# A nanobody against a grapevine disease resistance protein

The target is a disease resistance protein from Vitis, the grapevine genus, and the sequence used here may be just one domain of it. The site spans a set of strands, carrying target residues such as A18, Y42, K66 and I92, and neighboring loops that include F20, L45 and R124.

Target sequence: MNDPVQVLQALPCLQQLALFRASVVEQMCFETSGFQKLKHLYIGLLMGLKRVNIENGALPQLETLKVGPCPQLEELPLGIRHLTPLTSLEFIDLPEELKLSMIPSKGRNYEIVEHIPNVLFLQRFSRYSTQSLRELAN

The binder is a nanobody of 117 residues, with three binding loops, CDR1 to CDR3, on a supporting framework.

Starting sequence: QVQLQESGGGLVQAGGSLRLSCAASGSINSNFMFGWYRQAPGKQRELVAVIFRSHSGYADSVKGRFTISRDNAKNTVYLQMDSLRPEDTAVYYCNALDVFGPLEDYWGQGTQVTVSS

All structures and effects on binding described here come from computation, not experiment. Residues are numbered sequentially along each chain, without an antibody numbering scheme. Each variant makes one or two swaps in the template, the best design so far, and is compared with it.

## The binding loops across the site

The first variant combines N31R in CDR1 with D98Y in CDR3, and it ranks far worse. In the template, binder N31 only grazes target Q16, while the backbone of binder D98 hydrogen-bonds to target K66. The variant yields no reliable binding pose, so there are no new contacts to interpret. Both side chains grow and the binder becomes more positive, but neither swap can be singled out.

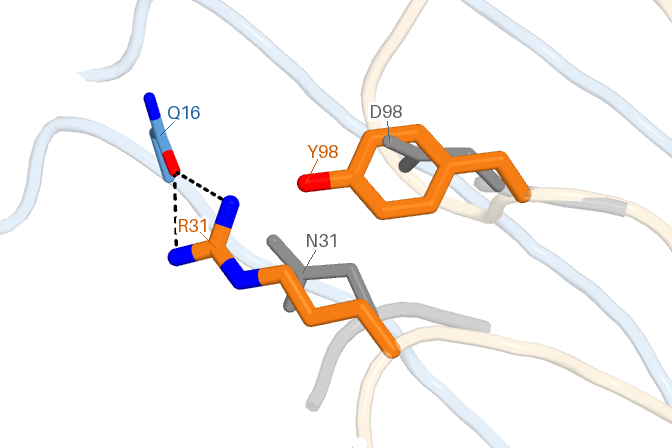
D98Y and N31R are shown with target Q16, with old side chains in gray, new ones in orange and target residues in blue. Only one of the repeated predictions is pictured each time, with dashes for its possible hydrogen bonds; the discussion ignores those that don't recur across predictions.

H55I and S56F, neighbors in CDR2, are together predicted to destabilize the complex. Binder H55 rests against target F20, and isoleucine keeps that contact while also reaching target R21. Binder S56 has no steady partner, whereas F56 hydrogen-bonds to R21 through its backbone. These gains do not explain the decline, and the starting design remains the template.

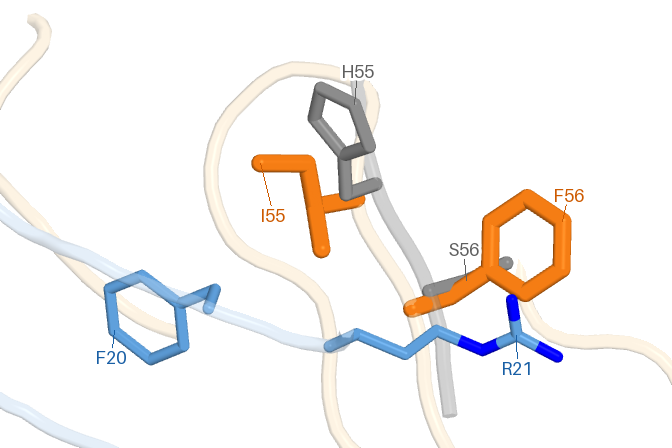
H55I and S56F are shown beside target F20 and R21.

With G57Y in CDR2 and L97F in CDR3, predicted affinity increases. Binder G57 makes no lasting contact, but tyrosine reaches target A22 and M47. Binder L97 touches target I92, and phenylalanine extends that contact to target Y42 and R124.

Both rings plausibly cover surface that the smaller residues leave open, although their contributions cannot be separated. Some contacts disappear, including the bond from binder D98 to target K66. This variant becomes the template.

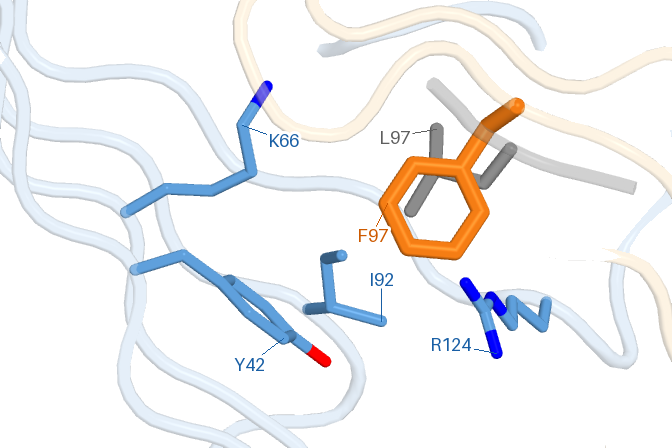
L97F is shown among target Y42, K66, I92 and R124.

## The ends of CDR3 and CDR1

D105A, near the end of CDR3, is predicted to weaken binding. In the current template, binder D105 lies against target L122 and forms a salt bridge with target R124. Alanine still touches R124 but loses both the L122 contact and the charge pairing. That loss is a likely cost in this setting, and the template keeps its aspartate.

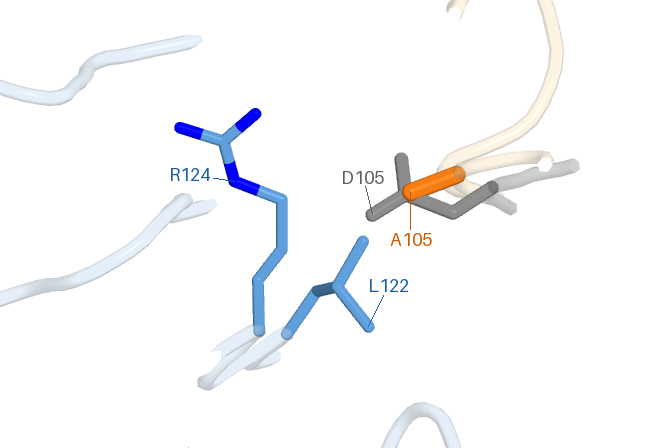
D105A is shown next to target L122 and R124.

The CDR1 swap N31H also ranks worse. Histidine, like the asparagine before it, only brushes target Q16. Farther away, binder framework residue R45 loses contact with target F125, while binder M33 and D98 regain earlier contacts. Nothing at position 31 itself clearly accounts for the result, and the swap is dropped.

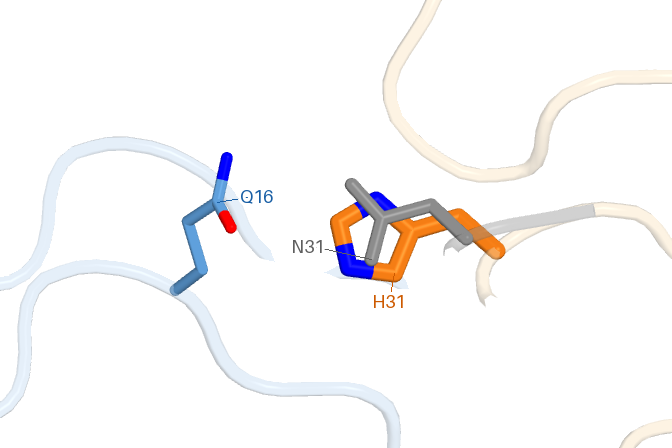
N31H is shown near target Q16.

## The CDR3 tip and the area around target Y42

Pairing F100Y with G101L at the tip of CDR3 makes predicted affinity fall sharply. Binder F100 sits against target Q16, L17, A18 and H40. Tyrosine retains those contacts and adds a hydrogen bond to the backbone of A18. Binder G101 makes a backbone hydrogen bond to target K66, but leucine has no stable partner.

The whole pose shifts, and binder Y37 loses its hydrogen bond to target R124. Glycine allows backbone shapes that leucine resists, which makes G101L a suspect, though this pair cannot clear the tyrosine. Neither swap is kept.

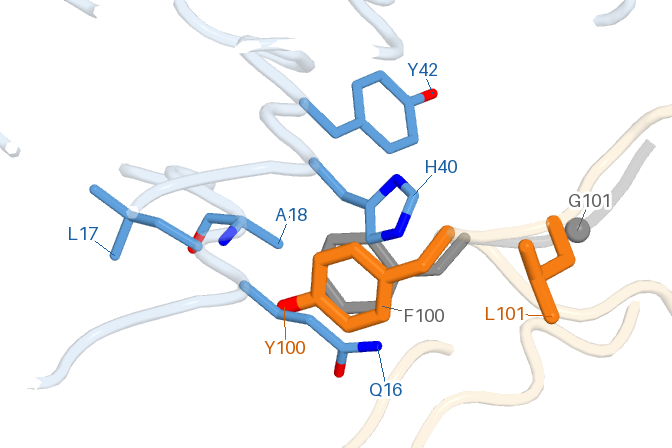
F100Y and G101L are shown with target Q16, L17, A18, H40 and Y42.

M33E in CDR1, combined with D105A in CDR3, is predicted to stabilize the complex. Binder M33 lies against target F20 and Y42. Glutamate stays against F20 and makes a hydrogen bond to Y42, whose hydroxyl is a natural partner for a carboxylate. Binder A105 again gives up the salt bridge to target R124, this time touching target L122.

Because D105A alone ranks worse on this same template, the gain probably comes from M33E or from how the two work together. Both swaps enter the template.

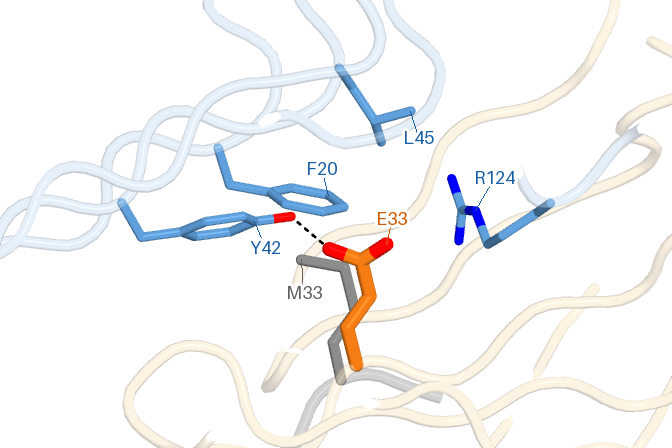
M33E is shown among target F20, Y42, L45 and R124.

## CDR2 and the target strands around I92

The variant carrying F52T in CDR2 and L103F in CDR3 is predicted to bind much more weakly. Binder F52 covers target A18 and F20, while the smaller threonine reaches only F20. Binder L103 nestles among target K66, E90, I92, L120, F121, L122 and T130, with a backbone hydrogen bond to T130. Phenylalanine touches the same residues but loses that bond.

Reduced cover at one position and a disturbed backbone at the other could both contribute. The template stays as it is.

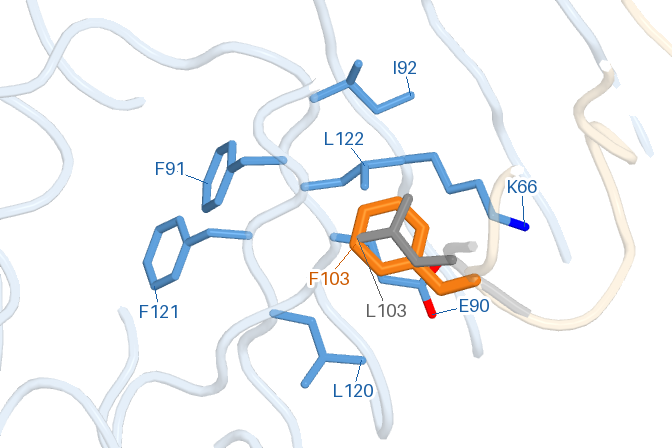
L103F is shown with target K66, E90, F91, I92, L120, F121 and L122.

V50P, at the start of CDR2, ranks better. Binder V50 touches target F20 and L45, and proline keeps only the L45 contact. Elsewhere, binder E33 moves from target F20 to L45, binder Y37 gains a hydrogen bond to target D93, and binder Q44 meets target F125. Binder L103 loses touch with target K66 and F121.

Proline restricts the backbone, so it may help by subtly reseating the binder, although the local contacts alone do not explain the gain. P50 joins the template.

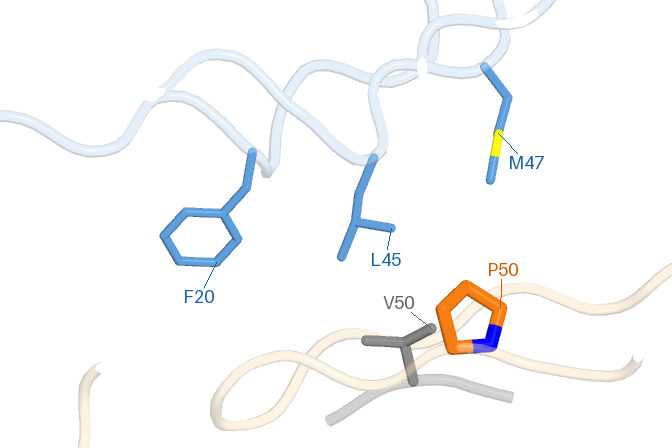
V50P is shown beside target F20, L45 and M47.

H55V in CDR2 leaves predicted affinity essentially unchanged. In this template, binder H55 contacts target F20 and R21 and hydrogen-bonds to R21. Valine preserves the contacts without the bond, suggesting that the bond adds little overall. With nothing gained, histidine stays.

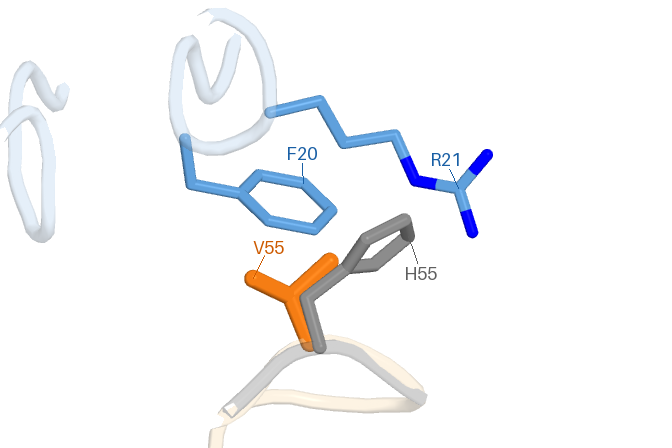
H55V is shown next to target F20 and R21.

## CDR3 from position 97 to 103

Together, G101S and L103F are predicted to destabilize the complex greatly. Serine keeps the backbone bond that binder G101 makes to target K66. Phenylalanine, however, leaves the leucine's target partners I92, L122 and T130 and moves toward target S88 and N118, its backbone now bonding to target E90 instead of T130.

Binder R45 also loses hydrogen bonds to target R124, R127 and Y128. The larger ring may fit the leucine's place poorly, but serine could share the blame. Both swaps are discarded.

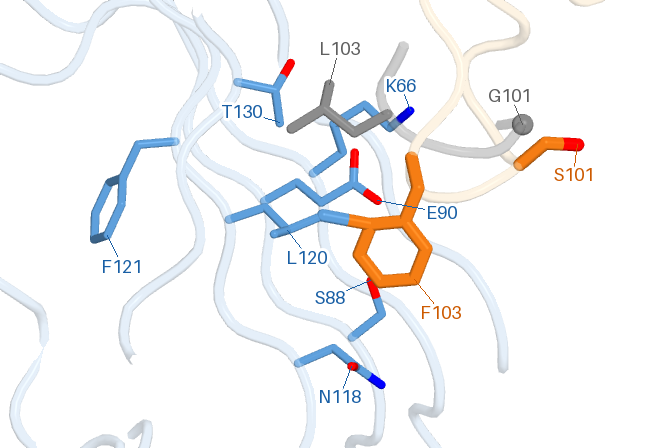
L103F and G101S are shown with target K66, S88, E90, N118, L120, F121 and T130.

F100T on its own brings a large drop in predicted affinity. The phenylalanine's contacts with target Q16, L17, A18 and H40 all vanish, and threonine makes only glancing contact with target K66. A short, polar side chain apparently cannot span the patch that the ring covers, so the template keeps F100.

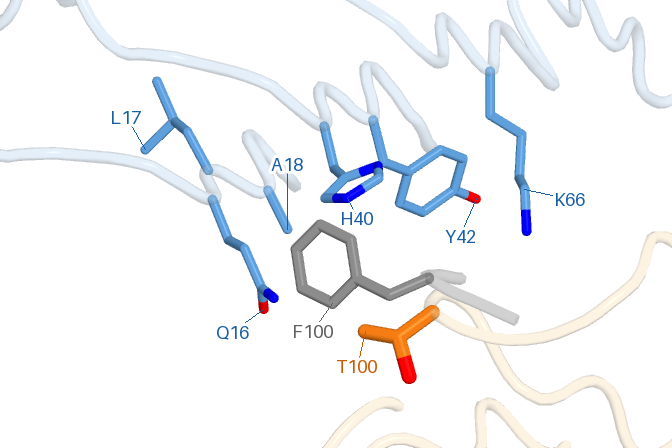
F100T is shown with target Q16, L17, A18, H40, Y42 and K66.

F100I likewise ranks far worse and is set aside. Isoleucine is hydrophobic, yet it abandons the same patch and merely skims target K66. Binder E33 gains a salt bridge to target R124 but loses its bond to target Y42, and binder R45 loses bonds to the target backbone. Hydrophobicity alone seems insufficient at position 100, where reach and a flat shape probably matter too.

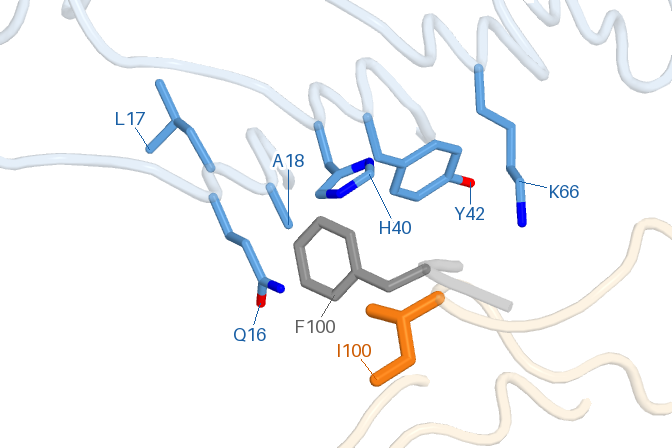
F100I is shown with target Q16, L17, A18, H40, Y42 and K66.

With G101D, the binder is predicted to bind far more weakly. Placing an acid where glycine bonds to target K66 might seem attractive, but no trustworthy pose emerges. The original bond uses the binder's backbone, and the loop may need glycine's flexibility or small size to sit properly. That reading fits the leucine and serine variants too, although only aspartate is tested alone. Glycine stays.

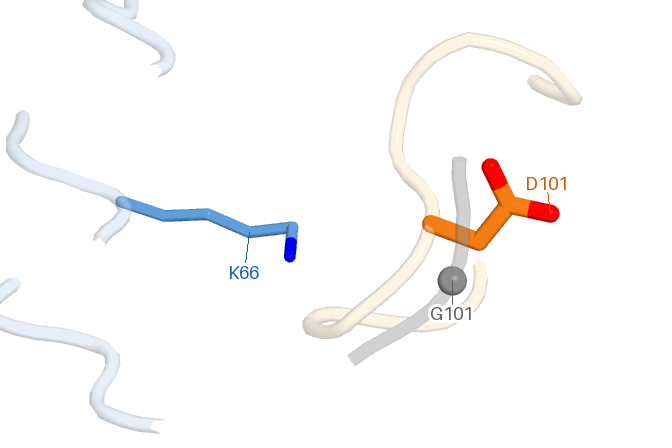
G101D is shown near target K66.

The pair F97Y and L103V is predicted to be strongly destabilizing. Binder F97 lies against target Y42, K66 and I92. Tyrosine hydrogen-bonds to K66 and touches I92 and target L122, but gives up Y42. At binder position 103, valine retains the backbone bond to target T130 yet no longer reaches I92.

Lost nonpolar contact at either position may outweigh the new hydrogen bond. The template is unchanged.

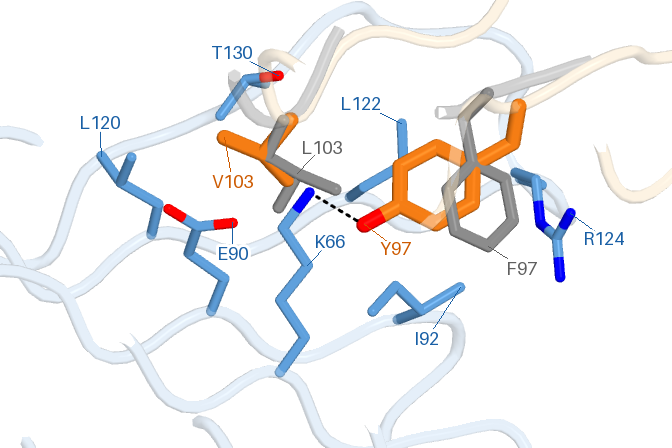
L103V and F97Y are shown with target K66, E90, I92, L120, L122, R124 and T130.

Combining F100M with L103F also ranks far worse. At binder position 100, methionine reaches target Q16 and A18 but misses L17 and H40. At position 103, phenylalanine picks up target K66 while losing target L120 and T130, including the backbone bond. Binder Y37 loses its bond to target D93 as well. Either swap could be costly, and neither is carried forward.

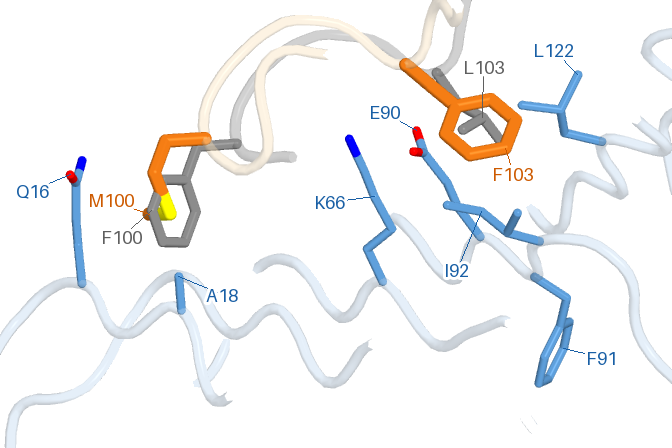
L103F and F100M are shown with target Q16, A18, K66, E90, F91, I92 and L122.

L103H alone sharply decreases predicted affinity. Histidine keeps target E90 and L120 but loses I92, L122 and the backbone bond to T130. Binder Y37 and R45 lose hydrogen bonds elsewhere. A polar ring probably suits this largely hydrophobic patch poorly, and the phenylalanine and valine variants hint that leucine's shape matters too. Leucine remains.

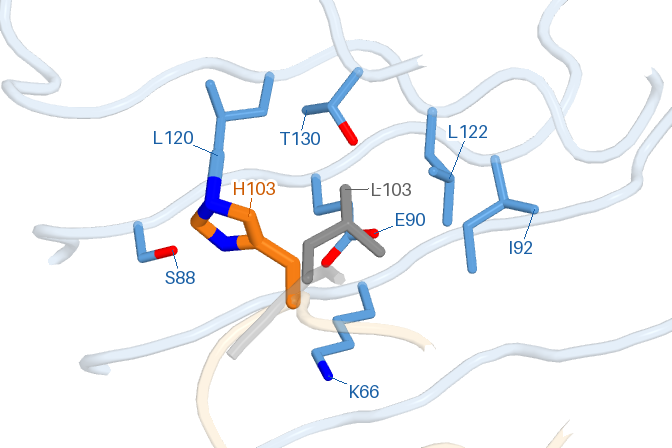
L103H is shown among target K66, S88, E90, I92, L120, L122 and T130.

## The assembled interface

The best design overall is the template established by V50P, which carries M33E, V50P, G57Y, L97F and D105A. It ranks far better than the starting design, and its interface is predicted with confidence.

Final sequence: QVQLQESGGGLVQAGGSLRLSCAASGSINSNFEFGWYRQAPGKQRELVAPIFRSHSYYADSVKGRFTISRDNAKNTVYLQMDSLRPEDTAVYYCNAFDVFGPLEAYWGQGTQVTVSS

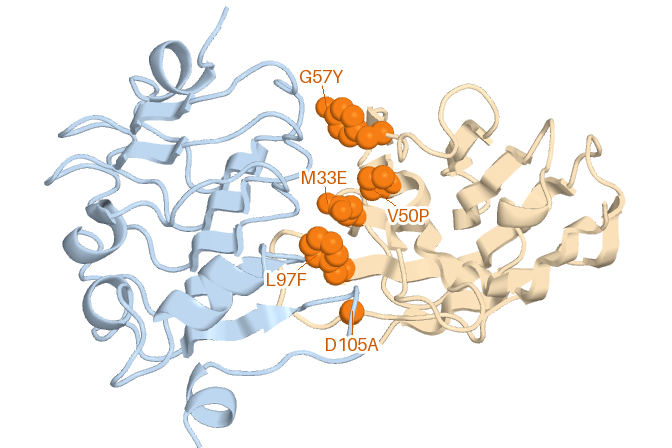
The whole final complex is shown with the target in pale blue, the binder in pale orange and the side chains that differ from the start as orange spheres.

## What this target wants from a binder

The predictions favor a CDR3 with phenylalanine at 100 to cover target Q16, L17, A18 and H40, glycine at 101 beside target K66, and leucine at 103 against target I92, L120 and L122. Each has support from a single-swap variant.

Around that core, they favor glutamate at binder position 33 to bond with target Y42, and a compact proline at 50 against target L45. Aromatic rings at binder positions 57 and 97, facing target M47 and the Y42/I92 patch respectively, are favored as a pair. Binder F52 covers target A18 and F20, while position 55 accepts histidine or valine. Alanine at 105 is supported only in company with E33.

The modelled framework also takes part, with binder Y37, R45 and W107 gripping the target loop from R124 to Y128. Several poorly ranked variants lose hydrogen bonds here, so these contacts are worth checking after any swap.

The predictions argue against short, branched side chains at binder position 100, replacing the glycine at 101, putting a ring at 103 and enlarging position 31. They also give little reason to trade well-fitted nonpolar contact for an extra hydrogen bond.